# Antibody recognition of a resolvase-type catalytic domain

A surface that mixes charged side chains, exposed backbone and small nonpolar patches poses a chemical problem: a binder must compensate for the water it strips from polar groups while fitting the shapes between them. Here that surface spans mainly loops and helices of a resolvase/invertase-type recombinase catalytic domain-containing protein from Oscillospiraceae, and the binder is an antibody Fv. Every structure and effect described is predicted, and none is measured.

Target: MRAWLYCRVTNGWDADSRDHLALQKAELERFCAEQGLTVAGATMVTGSGKKELQELVRSGVDQDAYDVLVGVSATRFGGDILSLLQMGKALAEQGKGLCMVRENISTHPDIVLQSVSEPSESQEMRGLSL

Starting design: VH: EVQLQQSGAELVRPGASVKLSCTASGFTGYFAKMHWVKQRPEQGLEWIGRIVPSSGVARYAPKFQDKATITADTSSNTAYLQLSSLTSEDTAVYYCTRQQNKARVEYIYWGQGTTLTVSS VL: DIQMTQTTSSLSASLGDRVTISCRASQDINNNLNWYQQKPDGTVKLLIYYASNLDSGVPSRFSGSGSGTDYSLTISNLEQEDIATYFCQQNASFLWTFGGGTKLEIK

A model of the two together, with the target as the first chain:
Amino acid sequence: MRAWLYCRVTNGWDADSRDHLALQKAELERFCAEQGLTVAGATMVTGSGKKELQELVRSGVDQDAYDVLVGVSATRFGGDILSLLQMGKALAEQGKGLCMVRENISTHPDIVLQSVSEPSESQEMRGLSL
Amino acid sequence: EVQLQQSGAELVRPGASVKLSCTASGFTGYFAKMHWVKQRPEQGLEWIGRIVPSSGVARYAPKFQDKATITADTSSNTAYLQLSSLTSEDTAVYYCTRQQNKARVEYIYWGQGTTLTVSS
Amino acid sequence: DIQMTQTTSSLSASLGDRVTISCRASQDINNNLNWYQQKPDGTVKLLIYYASNLDSGVPSRFSGSGSGTDYSLTISNLEQEDIATYFCQQNASFLWTFGGGTKLEIK
């Protein structure tokens, strides 16, 4: 499965250090290694990323450049829920996935997300009146 | 064990239509793609098109846009290739392939091929 | 359309030899290249995907290399079962295209 990494910051000179392009890319590369995905390429964007993302969706559909598009979070893809759903649908019609690593969301059922063991630990902690 | 089982050889007359089948068994996962490939000795391998069975969306090579129709039946795990207005140029072996998007596994499997002979 | 060219249509070699089959794309395909083996009985099998990844169960004497427009399949220590036609194929586009094939014969 070929993965294309999408990394975006709003402002290159004011970007949060946790969300720097290099840190996003490194997080996505670790995810791909854990999943056994081949990294086919990366798109690194400063700004809105609207044009670059439209082109990347087009290249996935028309050029078959990747099998799954991967970002660290939904907000990296612009944060607009309607546009995100439309993008996911367009990719899925062509048998391609969209994955947001931090939210544990994938439109590709064969990508293994975090295990249920984390919810069990979270439930136990939440059950305590802290 | 995974298998792609294609329908048997066909002998048909010019101007007729034919529907070839390809049944998948033993595969797991989603977002598979089923492709059809034509082979003639002098023409090599030609990609006809593919379908995404989960969405029913098919795409075709321009040469086959008016010749071929690809469909799938998810309940029977079967993809179909329908060829219309048959001519001697359609005499070939037709392969189905299953493209699987799983990590760390074989991701393209080929059926055994179906021989189509168009004879007057 | 992306054209795939295998300039050698036929290759004759001896058991134990090392052979290299070349494939050229008409444009950069970014390693989106597969190699297939077609046996004389018509059976087709994937050997190499994404230019250099060996498919499961394929002998380690097969290897793939290259980048951009130029790619190669290498078979070391040639065996009798390697009698086949070898095809390269690009999947950088939804429109798959294949090289013309290289028929490998054992002397």
């Amino acid at each position: 499965m070929r993965a294309w990494l999408y990394c975006r910051v709003t402002n290159g000179w004011d970007a949060d250090s946790r969300d720097h392009l290099a840190l996003q890319k490194a997080e996505l590369e670790r995810f791909c290694a854990e999943q056994g995905l081949t990294v086919a390429g990366a798109t690194m964007v400063t700004g809105s990323g609207k044009k670059e993302l439209q082109e990347l969706v087009r290249s996935g559909v028309d050029q078959d450049a990747y099998d799954v598009l991967v970002g660290v979070s939904a907000t990296r893809f612009g944060g607009d829920i309607l546009s995100l759903l439309q993008m996911g649908k367009a990719l899925a019609e062509q048998g391609k996935g969209l994955c947001m690593v931090r939210e544990n969301i994938s439109t590709h059922p064969d990508i293994v997300l975090q295990s249920v063991s984390e919810p069990s630990e979270s439930q136990e902690m939440r059950g305590l009146s802290l | 064990e995974v298998q792609l089982q294609q329908s048997g050889a066909e002998l048909v007359r010019p101007g007729a239509s034919v529907k070839l089948s390809c049944t998948a068994s033993g595969f797991t996962g989603y977002f598979a793609k089923m492709h059809w490939v034509k082979q003639r000795p002098e023409q090599g391998l030609e990609w006809i098109g593919r379908i995404v069975p989960s969405s029913g969306v098919a795409r075709y090579a321009p040469k086959f846009q008016d010749k071929a129709t690809i469909t799938a039946d998810t309940s029977s795990n079967t993809a179909y290739l329908q060829l219309s207005s048959l001519t001697s140029e359609d005499t070939a072996v037709y392969y189905c392939t299953r493209q699987q998007n799983k990590a760390r596994v074989e991701y393209i499997y080929w059926g055994q091929g179906t021989t189509l002979t168009v004879s007057s | 359309d992306i054209q795939m060219t295998q300039t050698t249509s036929s290759l004759s070699a001896s058991l134990g030899d090392r052979v290299t089959i070349s494939c050229r794309a008409s444009q950069d395909i970014n390693n989106n290249l597969n190699w297939y083996q077609q046996k004389p009985d018509g059976t087709v099998k994937l050997l190499i995907y994404y230019a250099s990844n060996l498919d499961s169960g394929v002998p380690s004497r097969f290897s793939g290399s290259g980048s951009g427009t130029d790619y190669s399949l290498t078979i070391s220590n040639l065996e009798q079962e390697d009698i086949a036609t070898y095809f390269c194929q690009q999947n950088a586009s939804f429109l798959w295209t294949f090289g013309g094939g290289t028929k490998l014969e054992i002397k």

Numbering is sequential along each chain. Binder residues are labelled heavy or light, and unlabelled residues belong to the target. Each step is compared with the working design, the best so far.

## 1. CDR-L1

The predicted affinity of the light N30→D variant comes out far behind that of the starting design. The original amide hydrogen-bonds to the backbone of A40, whereas the variant has no reliable placement on the target. Aspartate's side chain cannot donate a hydrogen bond, which may explain the loss.

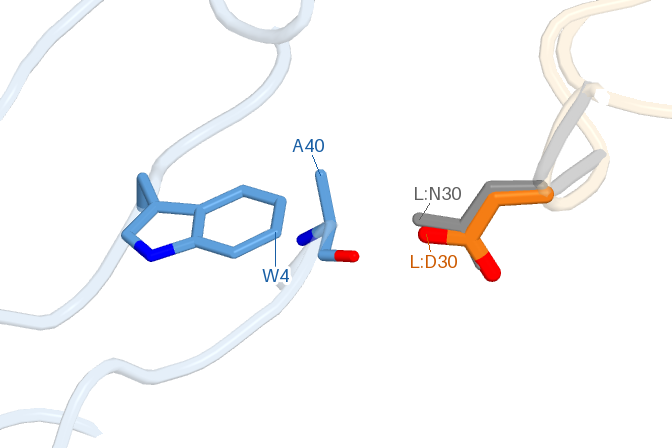
Light N30→D overlaid on the earlier pose near W4 and A40, with the old side chain gray, the new one orange and target residues blue. These views use one predicted model apiece and draw its polar contacts as dashes; the discussion ignores those that don't recur across predictions.

## 2. CDR-H1, H3 and L3

Heavy G29→V + heavy K102→M + light S93→A + light F94→Y is expected to lower affinity sharply. Heavy K102 lies against D110, while the other three only graze the target. Removing a positive charge beside a carboxylate may be costly, but the variant's pose is too uncertain to assign blame.

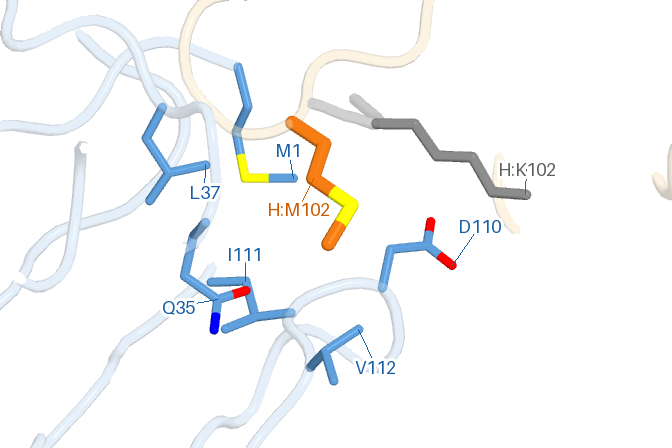
Heavy K102→M overlaid on the earlier pose near M1, D110 and I111.

## 3. CDR-H1 and H2

With heavy F31→D + heavy S55→D in place, the modelled binder underperforms the working design. The phenylalanine covers A92, G95, K96, T107 and H108, and the serine hydrogen-bonds to the backbone of E93. No dependable pose emerges. Plausibly, one aspartate sacrifices broad packing while the other repels E93.

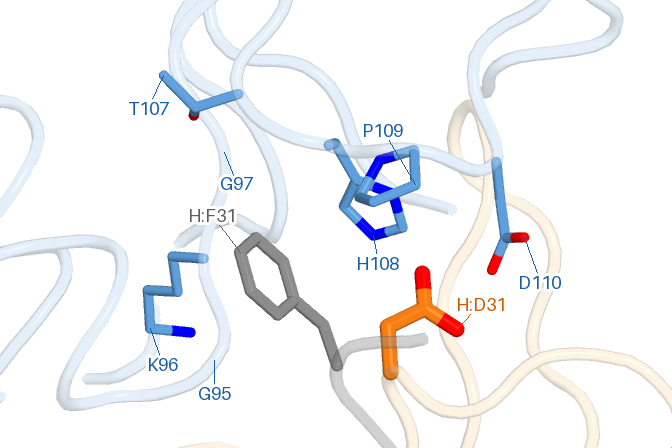
Heavy F31→D overlaid on the earlier pose near G95, K96 and H108.

## 4. CDR-H1 and H3

Modelling heavy Y30→I + heavy A103→P suggests better binding. Isoleucine keeps the tyrosine's contact with P109, and proline settles against M1, L37 and D110, where alanine made only glancing contacts. Heavy R104 gains a backbone-to-backbone hydrogen bond with G36, although heavy F31 loses its packing with T107, and heavy V52 with G95. Proline may both fill space and stiffen the loop, but its effect is not isolated. Both mutations are kept.

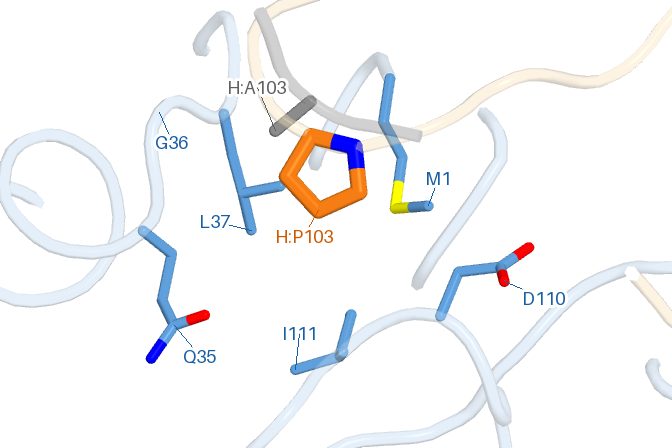
Heavy A103→P beside M1, G36, L37 and D110.

## 5. CDR-L2 and L3

Here light Y50→H + light A92→R greatly lowers predicted binding. The tyrosine rests against R2 and T38, and the alanine skims Q63, D64 and A65. The variant cannot be placed with confidence. A smaller ring may lose packing, or arginine may be too bulky despite the nearby acid.

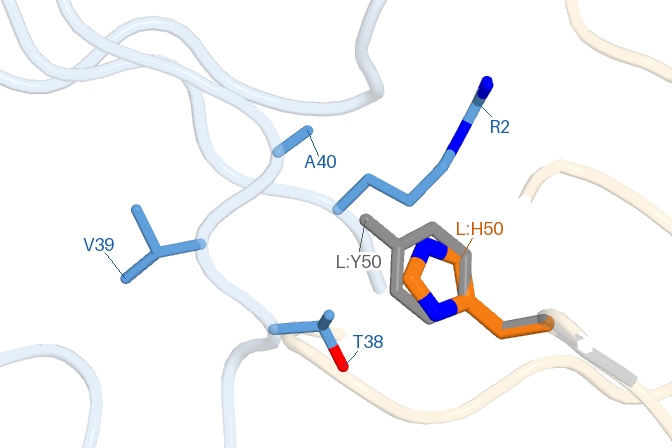
Light Y50→H overlaid on the earlier pose near R2 and T38.

## 6. CDR-H1 and H3

In simulations of the complex, heavy I30→Y + heavy F31→Y + heavy P103→A + heavy E106→I binds far less favorably than the working design. No clear pose is found. The set reverses step 4, a likely source of harm, but it also adds a hydroxyl to a well-packed ring and replaces a glutamate with no lasting target contact.

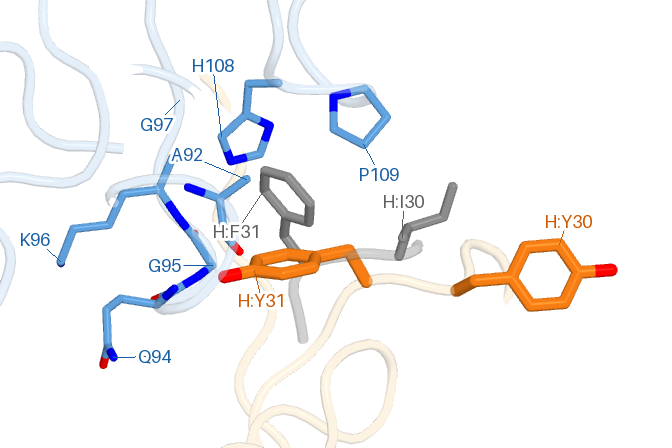
Heavy F31→Y + heavy I30→Y overlaid on the earlier pose near G95, H108 and P109.

## 7. CDR-H1 and H3

The computed affinity of heavy I30→V + heavy P103→G falls far behind that of the working design. Both mutations trim side chains that meet the target, isoleucine at P109 and proline at M1, L37 and D110. The new contacts are uncertain, but reduced packing and a floppier loop are reasonable suspects.

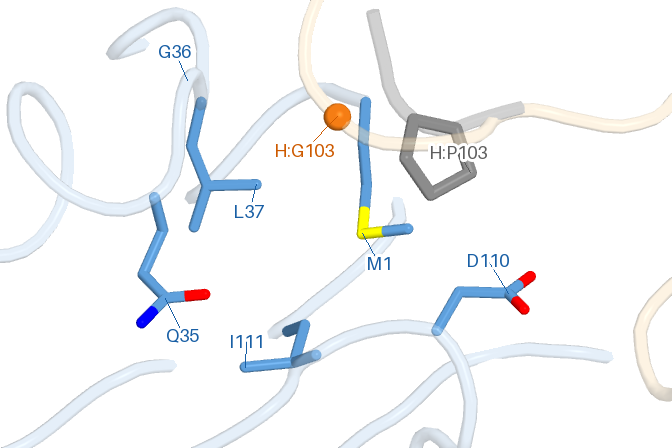
Heavy P103→G beside M1, L37 and D110.

## 8. CDR-H1 and L3

Heavy F31→Y + light S93→I is expected to raise affinity. Tyrosine preserves the ring's contacts with A92, G95, K96, H108 and P109. Light I93 only brushes Q63 and D64, losing the serine's backbone hydrogen bond with Q63. These contacts do not explain the gain, though the result suggests that tyrosine was not the main fault in step 6. Both mutations carry forward.

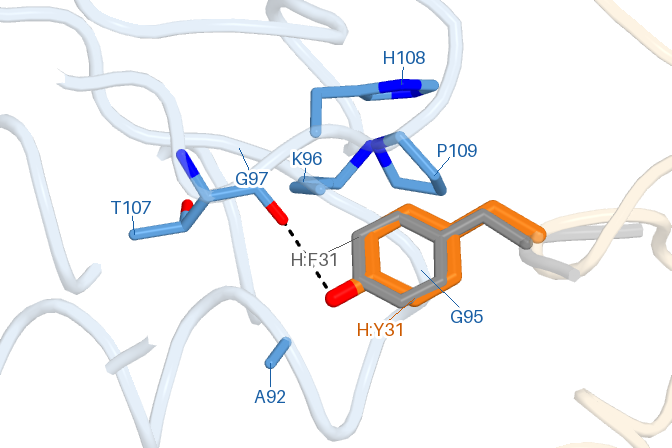
Heavy F31→Y beside A92, G95, K96, H108 and P109.

## 9. CDR-L3

With light N91→D in place, the binder is predicted to underperform the working design. Asparagine lies loosely against R2 and D64. Aspartate hydrogen-bonds to R2 through its own backbone but forms no salt bridge. Elsewhere, heavy N101 trades its bond to D67 for bonds to G95 and H108, heavy I30 gains one to D110, and heavy Q100 and heavy R104 lose theirs to D110 and G36. The added charge may unsettle the polar network.

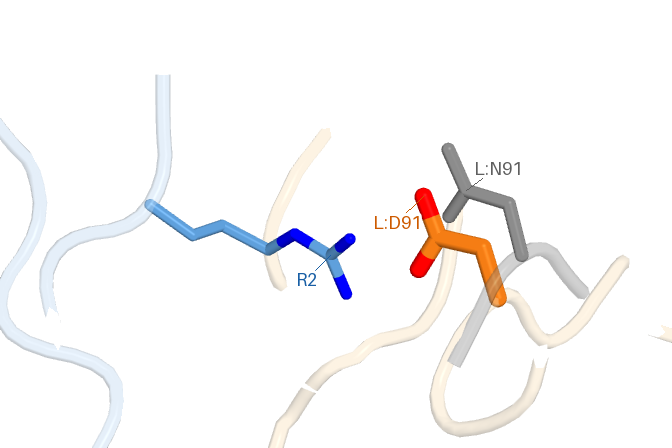
Light N91→D beside R2.

## 10. CDR-L3

Modelling light F94→L suggests better binding. Phenylalanine makes a backbone-to-backbone hydrogen bond with Q63, whereas leucine packs against D64. Heavy K33 gains a hydrogen bond to the backbone of G95, and heavy R50 forms a salt bridge with D64 while nearing the like-charged K96. The smaller side chain may let its neighbors seat better. Leucine joins the working design.

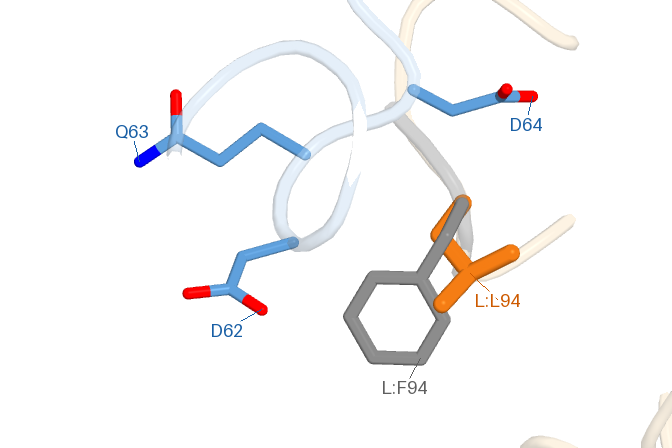
Light F94→L beside D62, Q63 and D64.

## 11. CDR-L3

Here light N91→D, now alongside light L94, greatly lowers predicted binding. A faint contact with R2 again becomes a backbone hydrogen bond, and the pose shifts. Heavy N101 again leaves D67 for G95 and H108, and heavy Q100 releases D110. The repetition suggests that a carboxylate here disturbs CDR-H3, despite the apparent appeal of nearby R2.

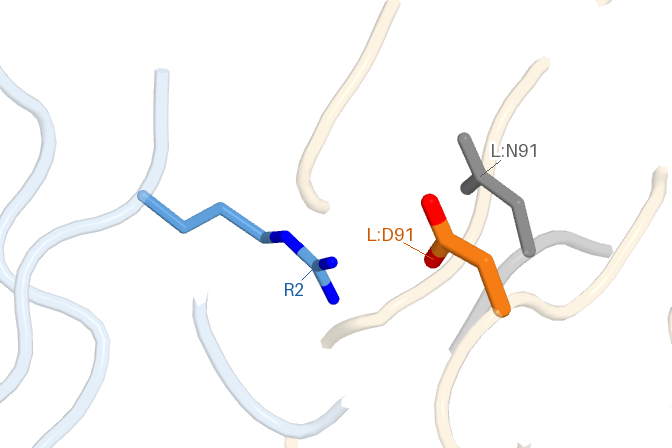
Light N91→D next to R2.

## 12. CDR-H1, H3 and L3

In simulations, heavy G29→I + heavy Y31→L + heavy R104→Q + light L94→R binds far less favorably than the working design. The set adds bulk near D110, removes the broadly packed ring, replaces an arginine bonded to the backbones of E34 and G36, and puts a charge where leucine meets D64. Any of these could matter, and no trustworthy pose distinguishes them.

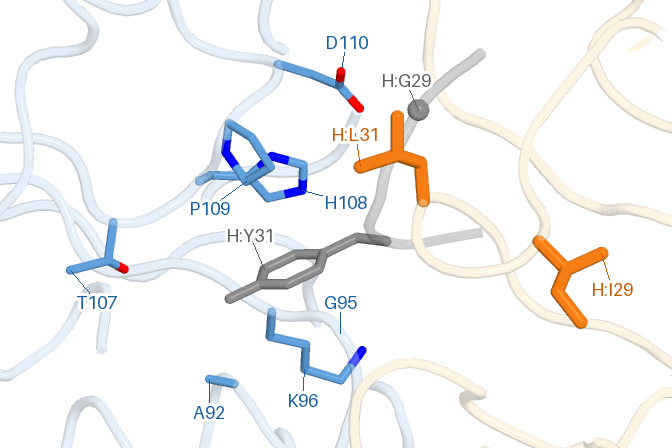
Heavy Y31→L + heavy G29→I overlaid on the earlier pose near G95, P109 and D110.

## 13. CDR-H2 and H3

The predicted affinity of heavy V57→A + heavy Q100→E + heavy N101→R + heavy K102→R comes out ahead of the working design's. Where asparagine hydrogen-bonded to D67, heavy R101 forms salt bridges with both D64 and D67, despite lying against the positive R2. Heavy R102 retains the lysine's contacts with M1 and D110, and heavy A57 stays peripheral. Heavy E100 gives up the bond to D110, and heavy R50 loses its bridge to D64. The double salt bridge is the likeliest benefit, though it is not tested alone. All four mutations are kept.

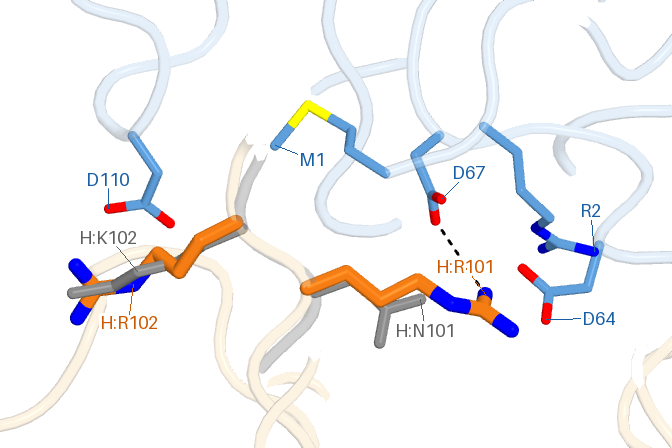
Heavy N101→R + heavy K102→R beside M1, R2, D64, D67 and D110.

## 14. CDR-H2, H3 and L3

Heavy R50→Q + heavy V52→S + heavy R101→N + light L94→K is expected to lower affinity steeply. All four new residues merely skim the target. The hydrogen bond and packing at Q94 disappear, as do the arginine's bridges to D64 and D67 and the leucine's hold on Q63 and D64. A new bridge from heavy K33 to D64 apparently cannot compensate.

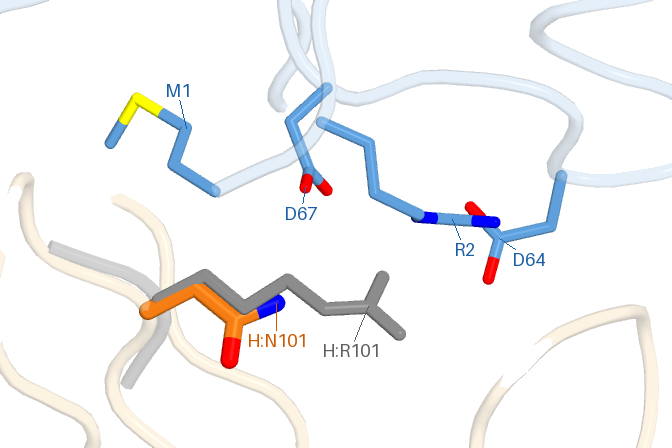
Heavy R101→N beside R2, D64 and D67.

## 15. CDR-H3 and L1

With heavy R101→M + light N32→L in place, the modelled binder falls far short of the working design. Methionine is long but cannot pair electrostatically with D64 and D67, and leucine replaces an amide that grazes R2. The lost charge is a plausible cause, although the variant's placement is unresolved.

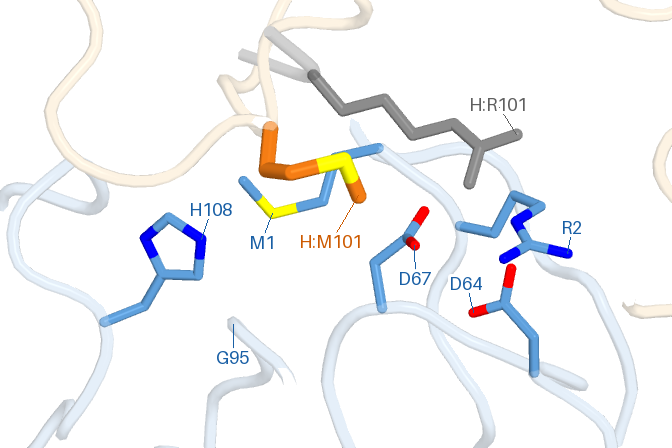
Heavy R101→M beside R2, D64 and D67.

## 16. CDR-H1 and L1

Modelling heavy Y31→H + light N32→D suggests poorer binding. Aspartate turns a slight contact with R2 into a salt bridge, but histidine keeps only H108 and P109 among the tyrosine's partners. Heavy I30 also leaves P109, and heavy K33 replaces heavy R101 in bridging to D64. Lost packing may outweigh the new ion pair.

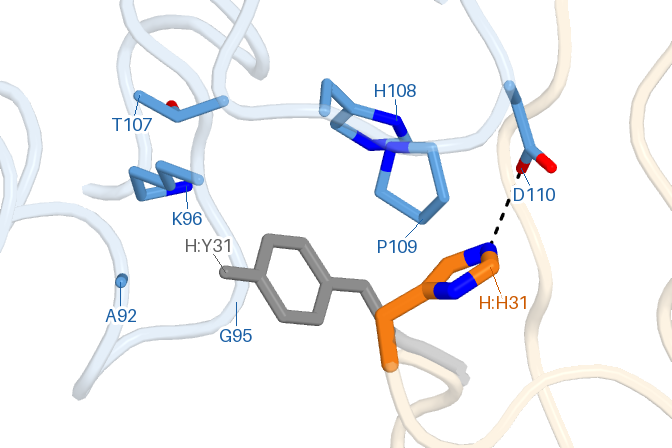
Heavy Y31→H beside A92, G95, K96, H108 and P109.

## What the predictions favor

The best design is that of step 13, predicted to bind far better than the start. It carries the mutations of steps 4, 8, 10 and 13.

Final design: VH: EVQLQQSGAELVRPGASVKLSCTASGFTGIYAKMHWVKQRPEQGLEWIGRIVPSSGAARYAPKFQDKATITADTSSNTAYLQLSSLTSEDTAVYYCTRQERRPRVEYIYWGQGTTLTVSS VL: DIQMTQTTSSLSASLGDRVTISCRASQDINNNLNWYQQKPDGTVKLLIYYASNLDSGVPSRFSGSGSGTDYSLTISNLEQEDIATYFCQQNAILLWTFGGGTKLEIK

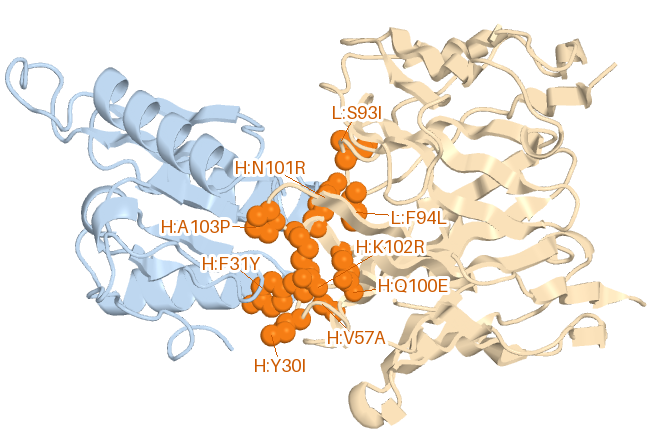
The final complex, with the target pale blue, the binder pale orange and side chains that differ from the start as orange spheres.

The predictions favor a large aromatic ring at heavy 31, spanning A92, G95, K96, H108 and P109, with isoleucine at heavy 30 against P109. In CDR-H3 they favor arginine at heavy 101 for D64 and D67, a long basic residue at heavy 102 beside D110, and proline at heavy 103 against M1, L37 and I111. These preferences are inferred from grouped mutations. Only leucine at light 94, against Q63 and D64, shows a gain on its own.

Around this core, the favored design keeps polar links from heavy K33 to G95, heavy R50 to Q94, heavy S55 to E93, heavy R59 to V61 and D62, and heavy R104 to E34 and G36, with light Y50 resting on T38.

The predictions argue most directly against aspartate in place of asparagine at light 30 or light 91. Less directly, they disfavor shrinking heavy 31 or heavy 103, neutralizing heavy 101, and placing a positive charge at light 94.